# Mutating a nanobody against a Hymenobacter thioredoxin-domain protein

The target is a thioredoxin domain-containing protein from Hymenobacter, possibly just one domain of it. Its binding site combines a strand, approached by the nanobody's CDR2 loop, with neighboring helices, approached by CDR3.

Target sequence: MKIIDTNDEGLRTLIHDYPRVLAKFTSSNCPICELLAPPFERFALDTTYQTTAFLRLDASENPVARKMMDTKVAPFFVSYCRGQLVECDTLRTEEEVLQMLRQLQGCTDTAAVPV

Starting nanobody: QVQLQESGGGLVQPGGSLRLSCAASGLISGSNSMSWYRQAPGKERELVATTFFLSGSTQYADSVKGRFTISRDNAKNTVSLQMNSLKPEDTAVYYCNLENFYDLEFVDYWGQGTQVTVSS

Here is the predicted structure of the unmutated complex.
């Protein structure tokens, strides 16, 4: 699936439209955002993740996205299972993104991840 | 709607321990995480620890890693913060917070706070 460039309003809608969502919040002057752009696109096109929507938002233009980051910096990743937040954090490597994706794949279409 | 009540604050000597609790009552459906924040006099409020409901993941401020532990009791709708090896710089009012960001309405719930004082 192609990466969806979106905003706060689109994020609100899209987290309910797909069974699983992984959103990447970026900022200007972010070398790690650029480093992770190719692997993020590769994961979006990988058939392993075909039911997961991959979103990208510019945090500097999106107040809700900026607030979700709190004091953390871009690139900030947020995962949703059927509209419910699974986890979020600043990630710096492809392997860290993959680990968040694996956690998200544990979300079934009919059940929330147990706490 | 949702009411949050902190407890467990007090005066303690450096090196001591305290356990804070935050009990949530009311309708908490759709909530995603609970966090502890603290605010010392003259300083901005800072995030201390977070637990995410679905993954069970926890996150900590660098200043408290290895000393503080956040945990959740789902059966009692409580989140606790175990604070060990306390230092004078941990002196602050501690707040619990329940947030729901996924519908973008910024439904933030805050407790009234509990004072922690670490006297040297």
């Amino acid at each position: 699936m192609k990466i969806i460039d979106t905003n706060d309003e689109g994020l609100r809608t899209l987290i309910h439209d797909y069974p699983r969502v992984l959103a990447k919040f970026t900022s200007s002057n972010c070398p790690i955002c650029e480093l992770l752009a190719p692997p993020f696109e590769r994961f979006a096109l990988d058939t392993t993740y075909q039911t997961t929507a991959f979103l990208r938002l510019d945090a500097s233009e999106n107040p809700v996205a900026r607030k979700m980051m709190d004091t953390k910096v871009a690139p900030f990743f947020v995962s949703y299972c059927r509209g419910q937040l699974v986890e979020c954090d600043t990630l710096r490597t492809e392997e860290e993104v993959l680990q968040m994706l694996r956690q998200l794949q544990g979300c079934t279409d009919t059940a929330a991840v147990p706490v | 709607q949702v009411q949050l009540q902190e407890s467990g604050g007090g005066l303690v000597q450096p090196g001591g321990s305290l356990r804070l609790s935050c009990a949530a009552s009311g309708l908490i459906s759709g909530s995603n995480s609970m966090s502890w924040y603290r605010q010392a006099p003259g300083k901005e409020r800072e995030l201390v620890a977070t637990t995410f409901f679905l993954s069970g993941s926890t996150q900590y401020a660098d200043s408290v890693k290895g000393r503080f532990t956040i945990s959740r009791d789902n059966a009692k709708n409580t989140v606790s913060l175990q604070m060990n090896s306390l230092k004078p710089e941990d002196t602050a009012v501690y707040y619990c917070n329940l947030e729901n960001f996924y519908d973008l309405e910024f439904v933030d719930y805050w407790g009234q706070g509990t004072q922690v004082t670490v006297s040297s």

Nothing here is measured in a laboratory: the structures are predicted, and each outcome is judged by the model's score for the interface. Every mutant is made from, and compared with, the template, meaning the best design so far. Mutations are always in the nanobody, and numbering is sequential rather than by an antibody scheme.

## 1. Positions 55 and 106

The first mutant changes serine 55 to arginine and phenylalanine 106 to methionine. In CDR2, Ser55 hydrogen-bonds to the backbone of target Val86; in CDR3, Phe106 rests against target Lys67.

The mutant is inferior by the score. The model cannot place it reliably, so no contacts explain the loss.

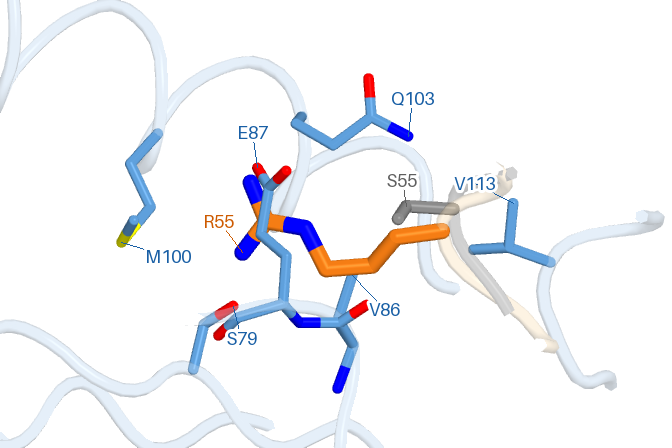
Serine 55 to arginine, overlaid on the template's pose near target Val86, Glu87 and Gln103, with the old side chain gray, the new orange and target residues blue. Dashes in these pictures mark polar contacts in a single prediction; the text counts only contacts that most of the models share.

## 2. Positions 28 and 105

Next come isoleucine 28 to threonine in CDR1 and glutamate 105 to aspartate in CDR3. Neither original residue contacts the target consistently.

Superior by the score, this mutant becomes the template. Thr28 only grazes target Pro114, while Asp105 forms a salt bridge with target Arg12. The shorter acid may position its charge better.

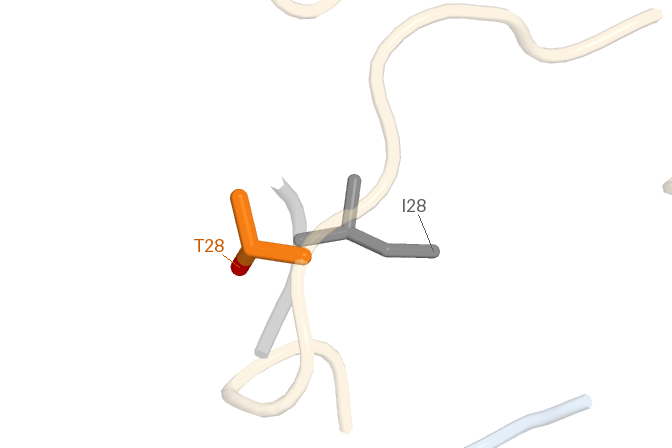
Isoleucine 28 to threonine, with no target residue near enough to draw.

## 3. Positions 28, 54 and 99

This mutant combines threonine 28 to isoleucine, leucine 54 to arginine and glutamate 99 to phenylalanine. Leu54 packs against target Gln84, Val86 and Ala112; the others contribute little contact.

It proves far inferior, and its placement is uncertain. Arginine may suit that largely nonpolar patch poorly, but no mutation is isolated.

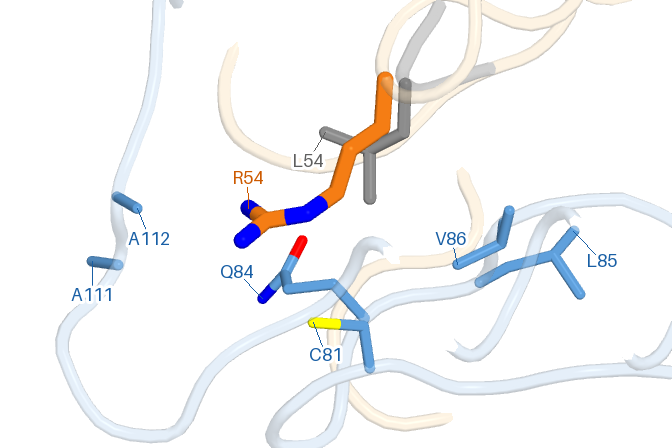
Leucine 54 to arginine, near target Gln84, Val86 and Ala112.

## 4. Positions 33, 54 and 101

The mutations are serine 33 to valine, leucine 54 to isoleucine and phenylalanine 101 to tyrosine. Ser33 has no stable partner, Leu54 lies on the target's strand, and Phe101 touches target Met68 and Leu85.

The score favors this mutant, and all three mutations carry forward. Ile54 and Tyr101 keep similar packing, Val33 brushes target Leu85, and nanobody Asn32 now hydrogen-bonds to that leucine's backbone. Together they may seat the loops better.

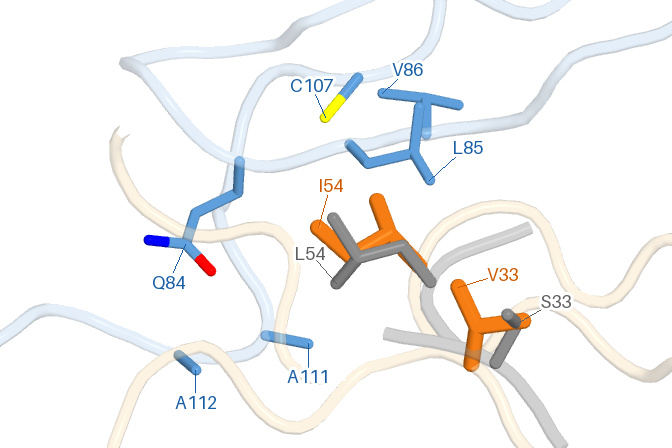
Leucine 54 to isoleucine and serine 33 to valine, by target Gln84, Leu85 and Val86.

## 5. Positions 52, 55 and 104

Here we have phenylalanine 52 to histidine, serine 55 to histidine and leucine 104 to aspartate. Phe52 covers target Leu85 through Cys88, Ser55 bonds to target Val86, and Leu104 nestles among target Leu11, Arg12, Met68 and Tyr80.

The result is far inferior, with no dependable binding pose. Burying a negative charge in a mostly hydrophobic pocket near target Asp8 is one plausible cost.

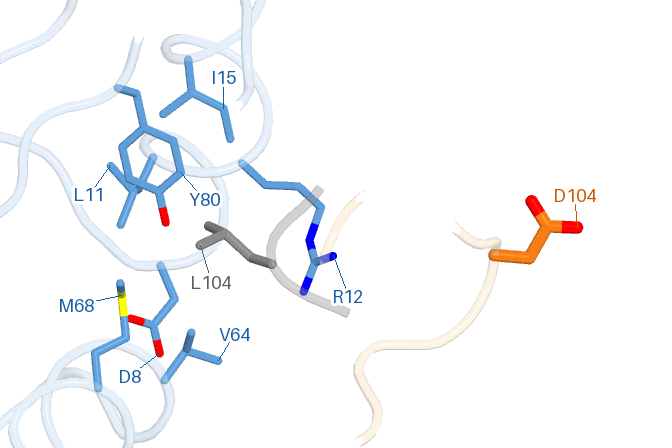
Leucine 104 to aspartate, overlaid on the template's pose near target Asp8, Leu11 and Met68.

## 6. Positions 30, 55 and 105

This mutant carries glycine 30 to phenylalanine, serine 55 to proline and aspartate 105 to isoleucine. Gly30 skims target Gln84, while Ser55 and Asp105 make polar links to target Val86 and Arg12.

By the score it falls far below the template, and no convincing complex emerges. Removing glycine and adding proline could both distort the loops.

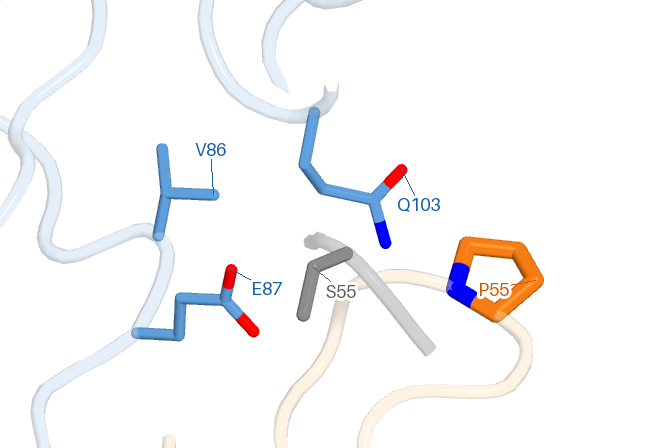
Serine 55 to proline, overlaid on the template's pose near target Val86, Glu87 and Gln103.

## 7. Positions 57 and 99

Now the changes are serine 57 to asparagine and glutamate 99 to lysine. Ser57 in CDR2 hydrogen-bonds to target Glu87; Glu99 has no regular partner.

This pair is superior and enters the template. Asn57 keeps the bond, Lys99 finds no lasting contact, and nanobody Leu104 gains target Val64. These small differences do not clearly explain the gain.

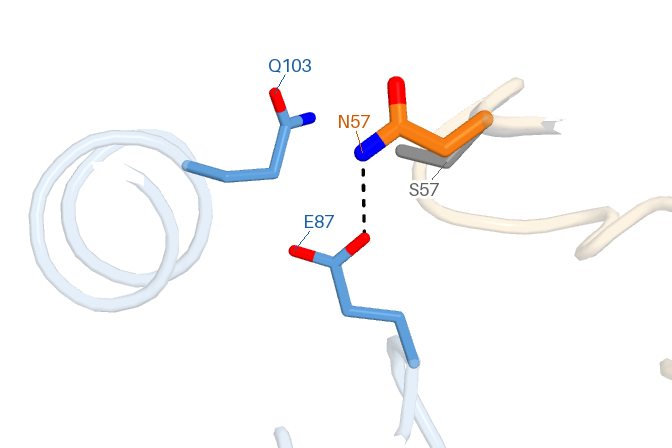
Serine 57 to asparagine, beside target Glu87 and Gln103.

## 8. Positions 28 and 103

Threonine 28 to tyrosine accompanies aspartate 103 to threonine. Thr28 just reaches target Val115, and Asp103 hydrogen-bonds to target His16.

The score rates the mutant inferior. Tyr28 makes no consistent contact and Thr103 merely grazes target Arg12, so the lost histidine bond is a likely cause.

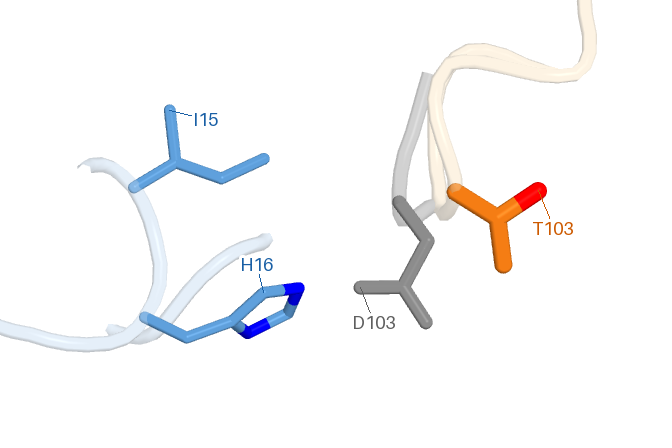
Aspartate 103 to threonine, near target Ile15 and His16.

## 9. Positions 101 and 105

Two CDR3 residues change: tyrosine 101 to arginine and aspartate 105 to tyrosine. Tyr101 leans on target Leu85, and Asp105 pairs with target Arg12.

This combination is far inferior. Arg101 bonds to the backbone of target Gly83, while Tyr105 finds no partner. One hydrogen bond apparently cannot replace both aromatic packing and a salt bridge.

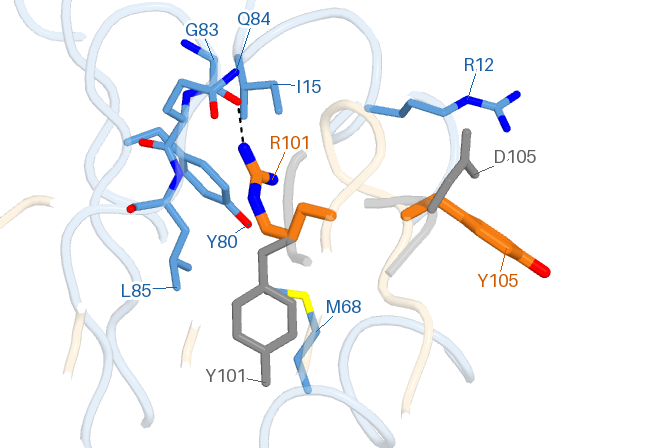
Tyrosine 101 to arginine and aspartate 105 to tyrosine, near target Arg12, Gly83 and Leu85.

## 10. Positions 55 and 104

The next mutant has serine 55 to tryptophan and leucine 104 to histidine. Ser55 touches target Gln103; Leu104 occupies the pocket lined by target Leu11, Ile15, Val64, Met68 and Tyr80.

It is superior by the score and takes over as template. Trp55 spreads across target Cys81, Val86, Gln103, Leu104, Gly106 and Cys107. His104 packs against target Leu11, Phe25, Val64, Ala65 and Met68 and hydrogen-bonds to target Asp8. Both the broader coverage and a ring that can pack and bond probably help.

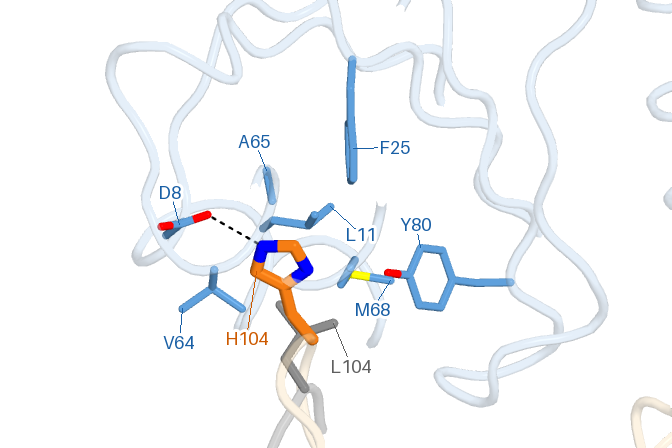
Leucine 104 to histidine, among target Asp8, Leu11, Phe25 and Met68.

## 11. Positions 54, 57 and 104

Three earlier residues return: isoleucine 54 to leucine, asparagine 57 to serine and histidine 104 to leucine. Ile54 touches target Gln84, Val86 and Val113, Asn57 bonds to target Glu87 and Gln103, and His104 bonds to target Asp8.

The mutant comes out far inferior. Leu54 retains only Val86, Ser57 only Gln103, and Leu104 cannot bond to Asp8. New salt bridges, including nanobody Lys99 to target Asp70, seem insufficient compensation.

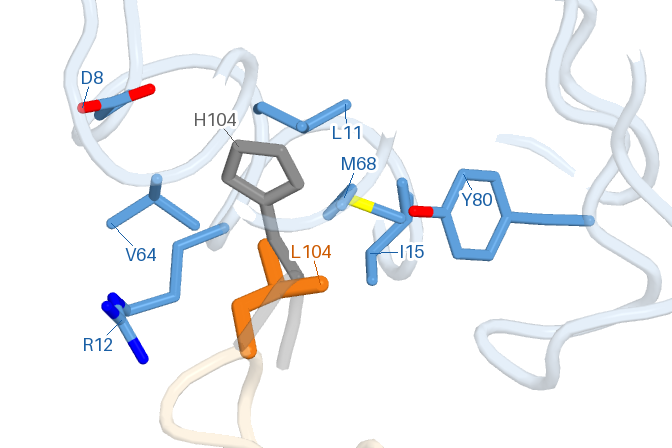
Histidine 104 to leucine, near target Asp8, Leu11, Arg12 and Met68.

## 12. Positions 52, 103 and 104

This mutant joins phenylalanine 52 to histidine, aspartate 103 to phenylalanine and histidine 104 to leucine. The originals engage the target's strand, His16 and Asp8, respectively.

The score puts it far behind the template. The nanobody shifts: His52 bonds to target Asp89, Phe103 packs against target Ile15 and His16, and Leu104 loses the Asp8 bond. Nanobody Ile54 also leaves the strand, suggesting that CDR2 loses its footing.

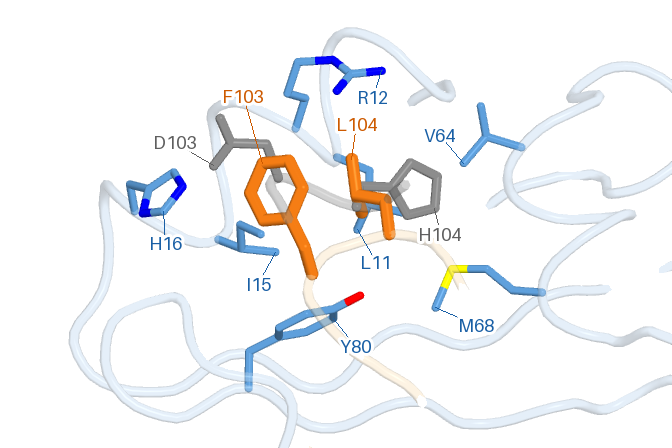
Histidine 104 to leucine and aspartate 103 to phenylalanine, near target Leu11, Ile15 and His16.

## 13. Positions 101 and 103

Tyrosine 101 to lysine is paired with aspartate 103 to glutamate. Tyr101 packs against target Met68 and Leu85; Asp103 touches target Arg12 and bonds to target His16.

Far inferior by the score, the mutant leaves Lys101 without a partner and Glu103 with only glancing contacts. Nanobody His104 also loses target Asp8, so the disturbance appears to spread along CDR3.

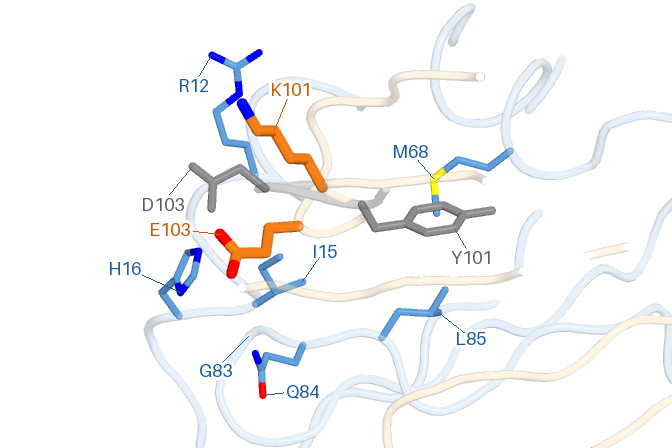
Aspartate 103 to glutamate and tyrosine 101 to lysine, near target His16, Met68 and Leu85.

## 14. Positions 31 and 101

The changes are serine 31 to threonine and tyrosine 101 to serine. Ser31 in CDR1 bonds to the backbone of target Leu85, whose side chain supports Tyr101.

This mutant is far inferior. Thr31 loses the bond, and Ser101 is probably too small to reach the hydrophobic surface that the ring covers.

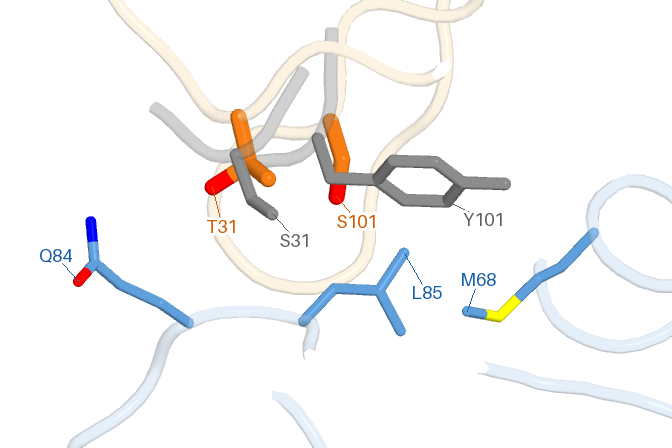
Serine 31 to threonine and tyrosine 101 to serine, near target Met68, Gln84 and Leu85.

## 15. Positions 54, 57 and 105

Here the mutations are isoleucine 54 to threonine, asparagine 57 to glycine and aspartate 105 to asparagine. Ile54 and Asn57 hold the target's strand, and Asp105's salt bridge is now with target Lys67.

The outcome is inferior. Thr54 gains a bond to the backbone of target Leu85 but packs less, Gly57 loses its contacts, and Asn105 reduces the salt bridge to a hydrogen bond. Each loss may contribute.

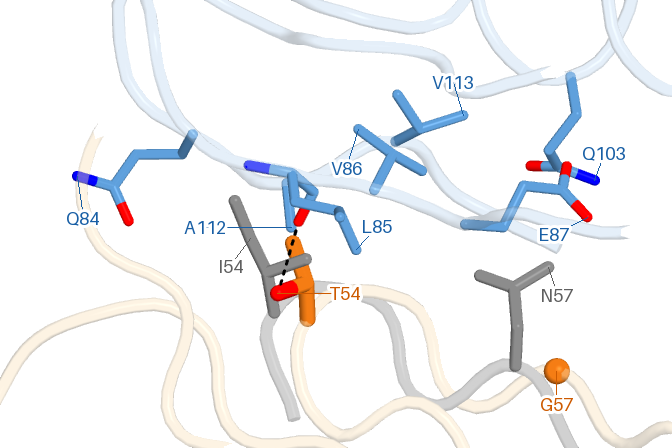
Isoleucine 54 to threonine and asparagine 57 to glycine, by target Leu85, Val86 and Glu87.

## 16. Positions 31 and 53

This mutant has serine 31 to arginine and phenylalanine 53 to tyrosine. Ser31 bonds to the backbone of target Leu85; Phe53 in CDR2 makes no stable contact.

The two designs are about level by the score, so the template stays. Arg31 lies against target Gln84, and Tyr53 takes over the backbone bond, which may explain the even trade.

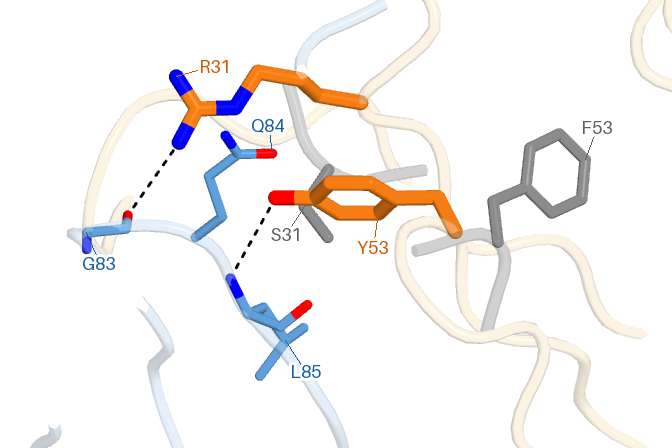
Serine 31 to arginine and phenylalanine 53 to tyrosine, near target Gln84 and Leu85.

## 17. Positions 57 and 105

Asparagine 57 to serine comes with aspartate 105 to phenylalanine. Asn57 links target Glu87 and Gln103, while Asp105 touches target Val64 and pairs with target Lys67.

The score marks this mutant inferior. Ser57 keeps only Gln103, and Phe105 hardly reaches Val64. The two missing polar links probably account for the drop.

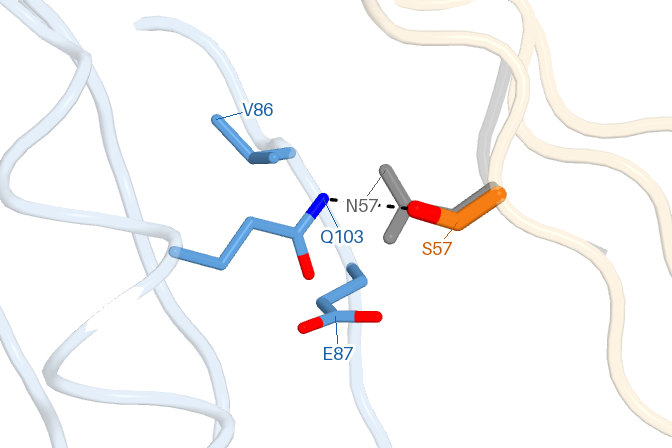
Asparagine 57 to serine, near target Val86, Glu87 and Gln103.

## 18. Positions 55 and 57

The mutations are tryptophan 55 to tyrosine and asparagine 57 to histidine. Trp55 covers the patch from target Cys81 to Cys107, and Asn57 bonds to target Glu87 and Gln103.

The mutant is inferior to the template. Tyr55 touches only target Val86 and Pro114, and His57 packs without hydrogen bonding. Ring size and bonding geometry may both matter.

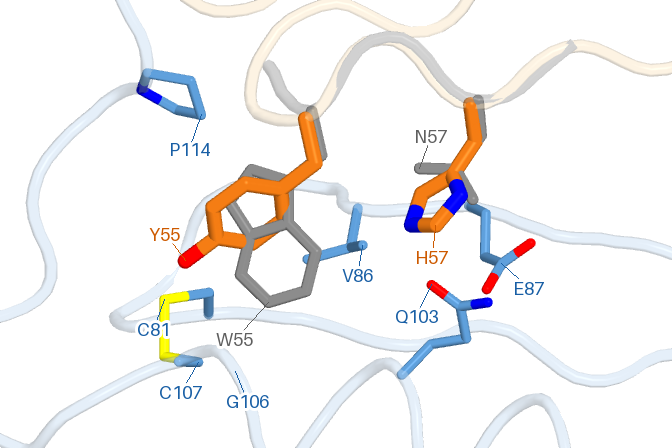
Tryptophan 55 to tyrosine and asparagine 57 to histidine, near target Val86, Glu87, Gln103 and Pro114.

## What the predictions favor

The best design is mutant 10, far superior to the start by the score and with a confidently predicted interface. It carries Thr28, Val33, Ile54, Trp55, Asn57, Lys99, Tyr101, His104 and Asp105.

Final nanobody: QVQLQESGGGLVQPGGSLRLSCAASGLTSGSNVMSWYRQAPGKERELVATTFFIWGNTQYADSVKGRFTISRDNAKNTVSLQMNSLKPEDTAVYYCNLKNYYDHDFVDYWGQGTQVTVSS

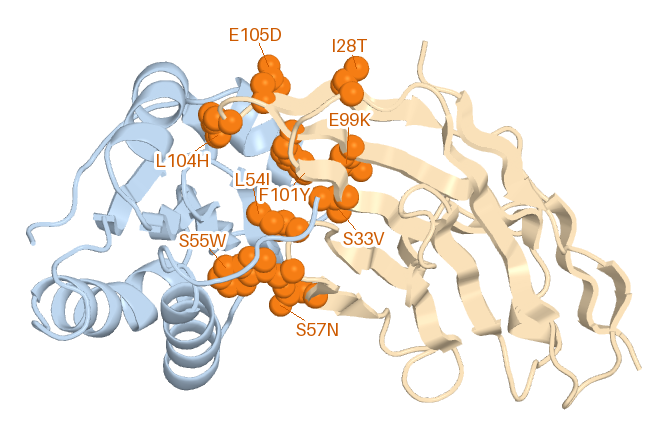
The final complex, with the target pale blue, the nanobody pale orange and the mutated side chains as orange spheres.

Along the target's strand, the predictions favor hydrophobic cover from nanobody Phe52, Ile54 and the broad ring of Trp55. Polar partners flank them: Asn57 for target Glu87 and Gln103, the unmutated Gln59 for target Lys72 and Cys88, and Ser31 or Tyr53 for the backbone of target Leu85.

In CDR3, they favor an aromatic residue at 101 over target Met68 and Leu85, and histidine at 104 to fill the pocket and bond to target Asp8. Aspartates suit 103, facing target His16, and 105, facing target Lys67 or Arg12.

Because the mutations come in groups, individual effects remain inferences. The pattern argues against charged or small residues at 101, charges at 54 or 104, histidine at 52, arginine, histidine or proline at 55, and giving up the polar links at 57, 103 and 105.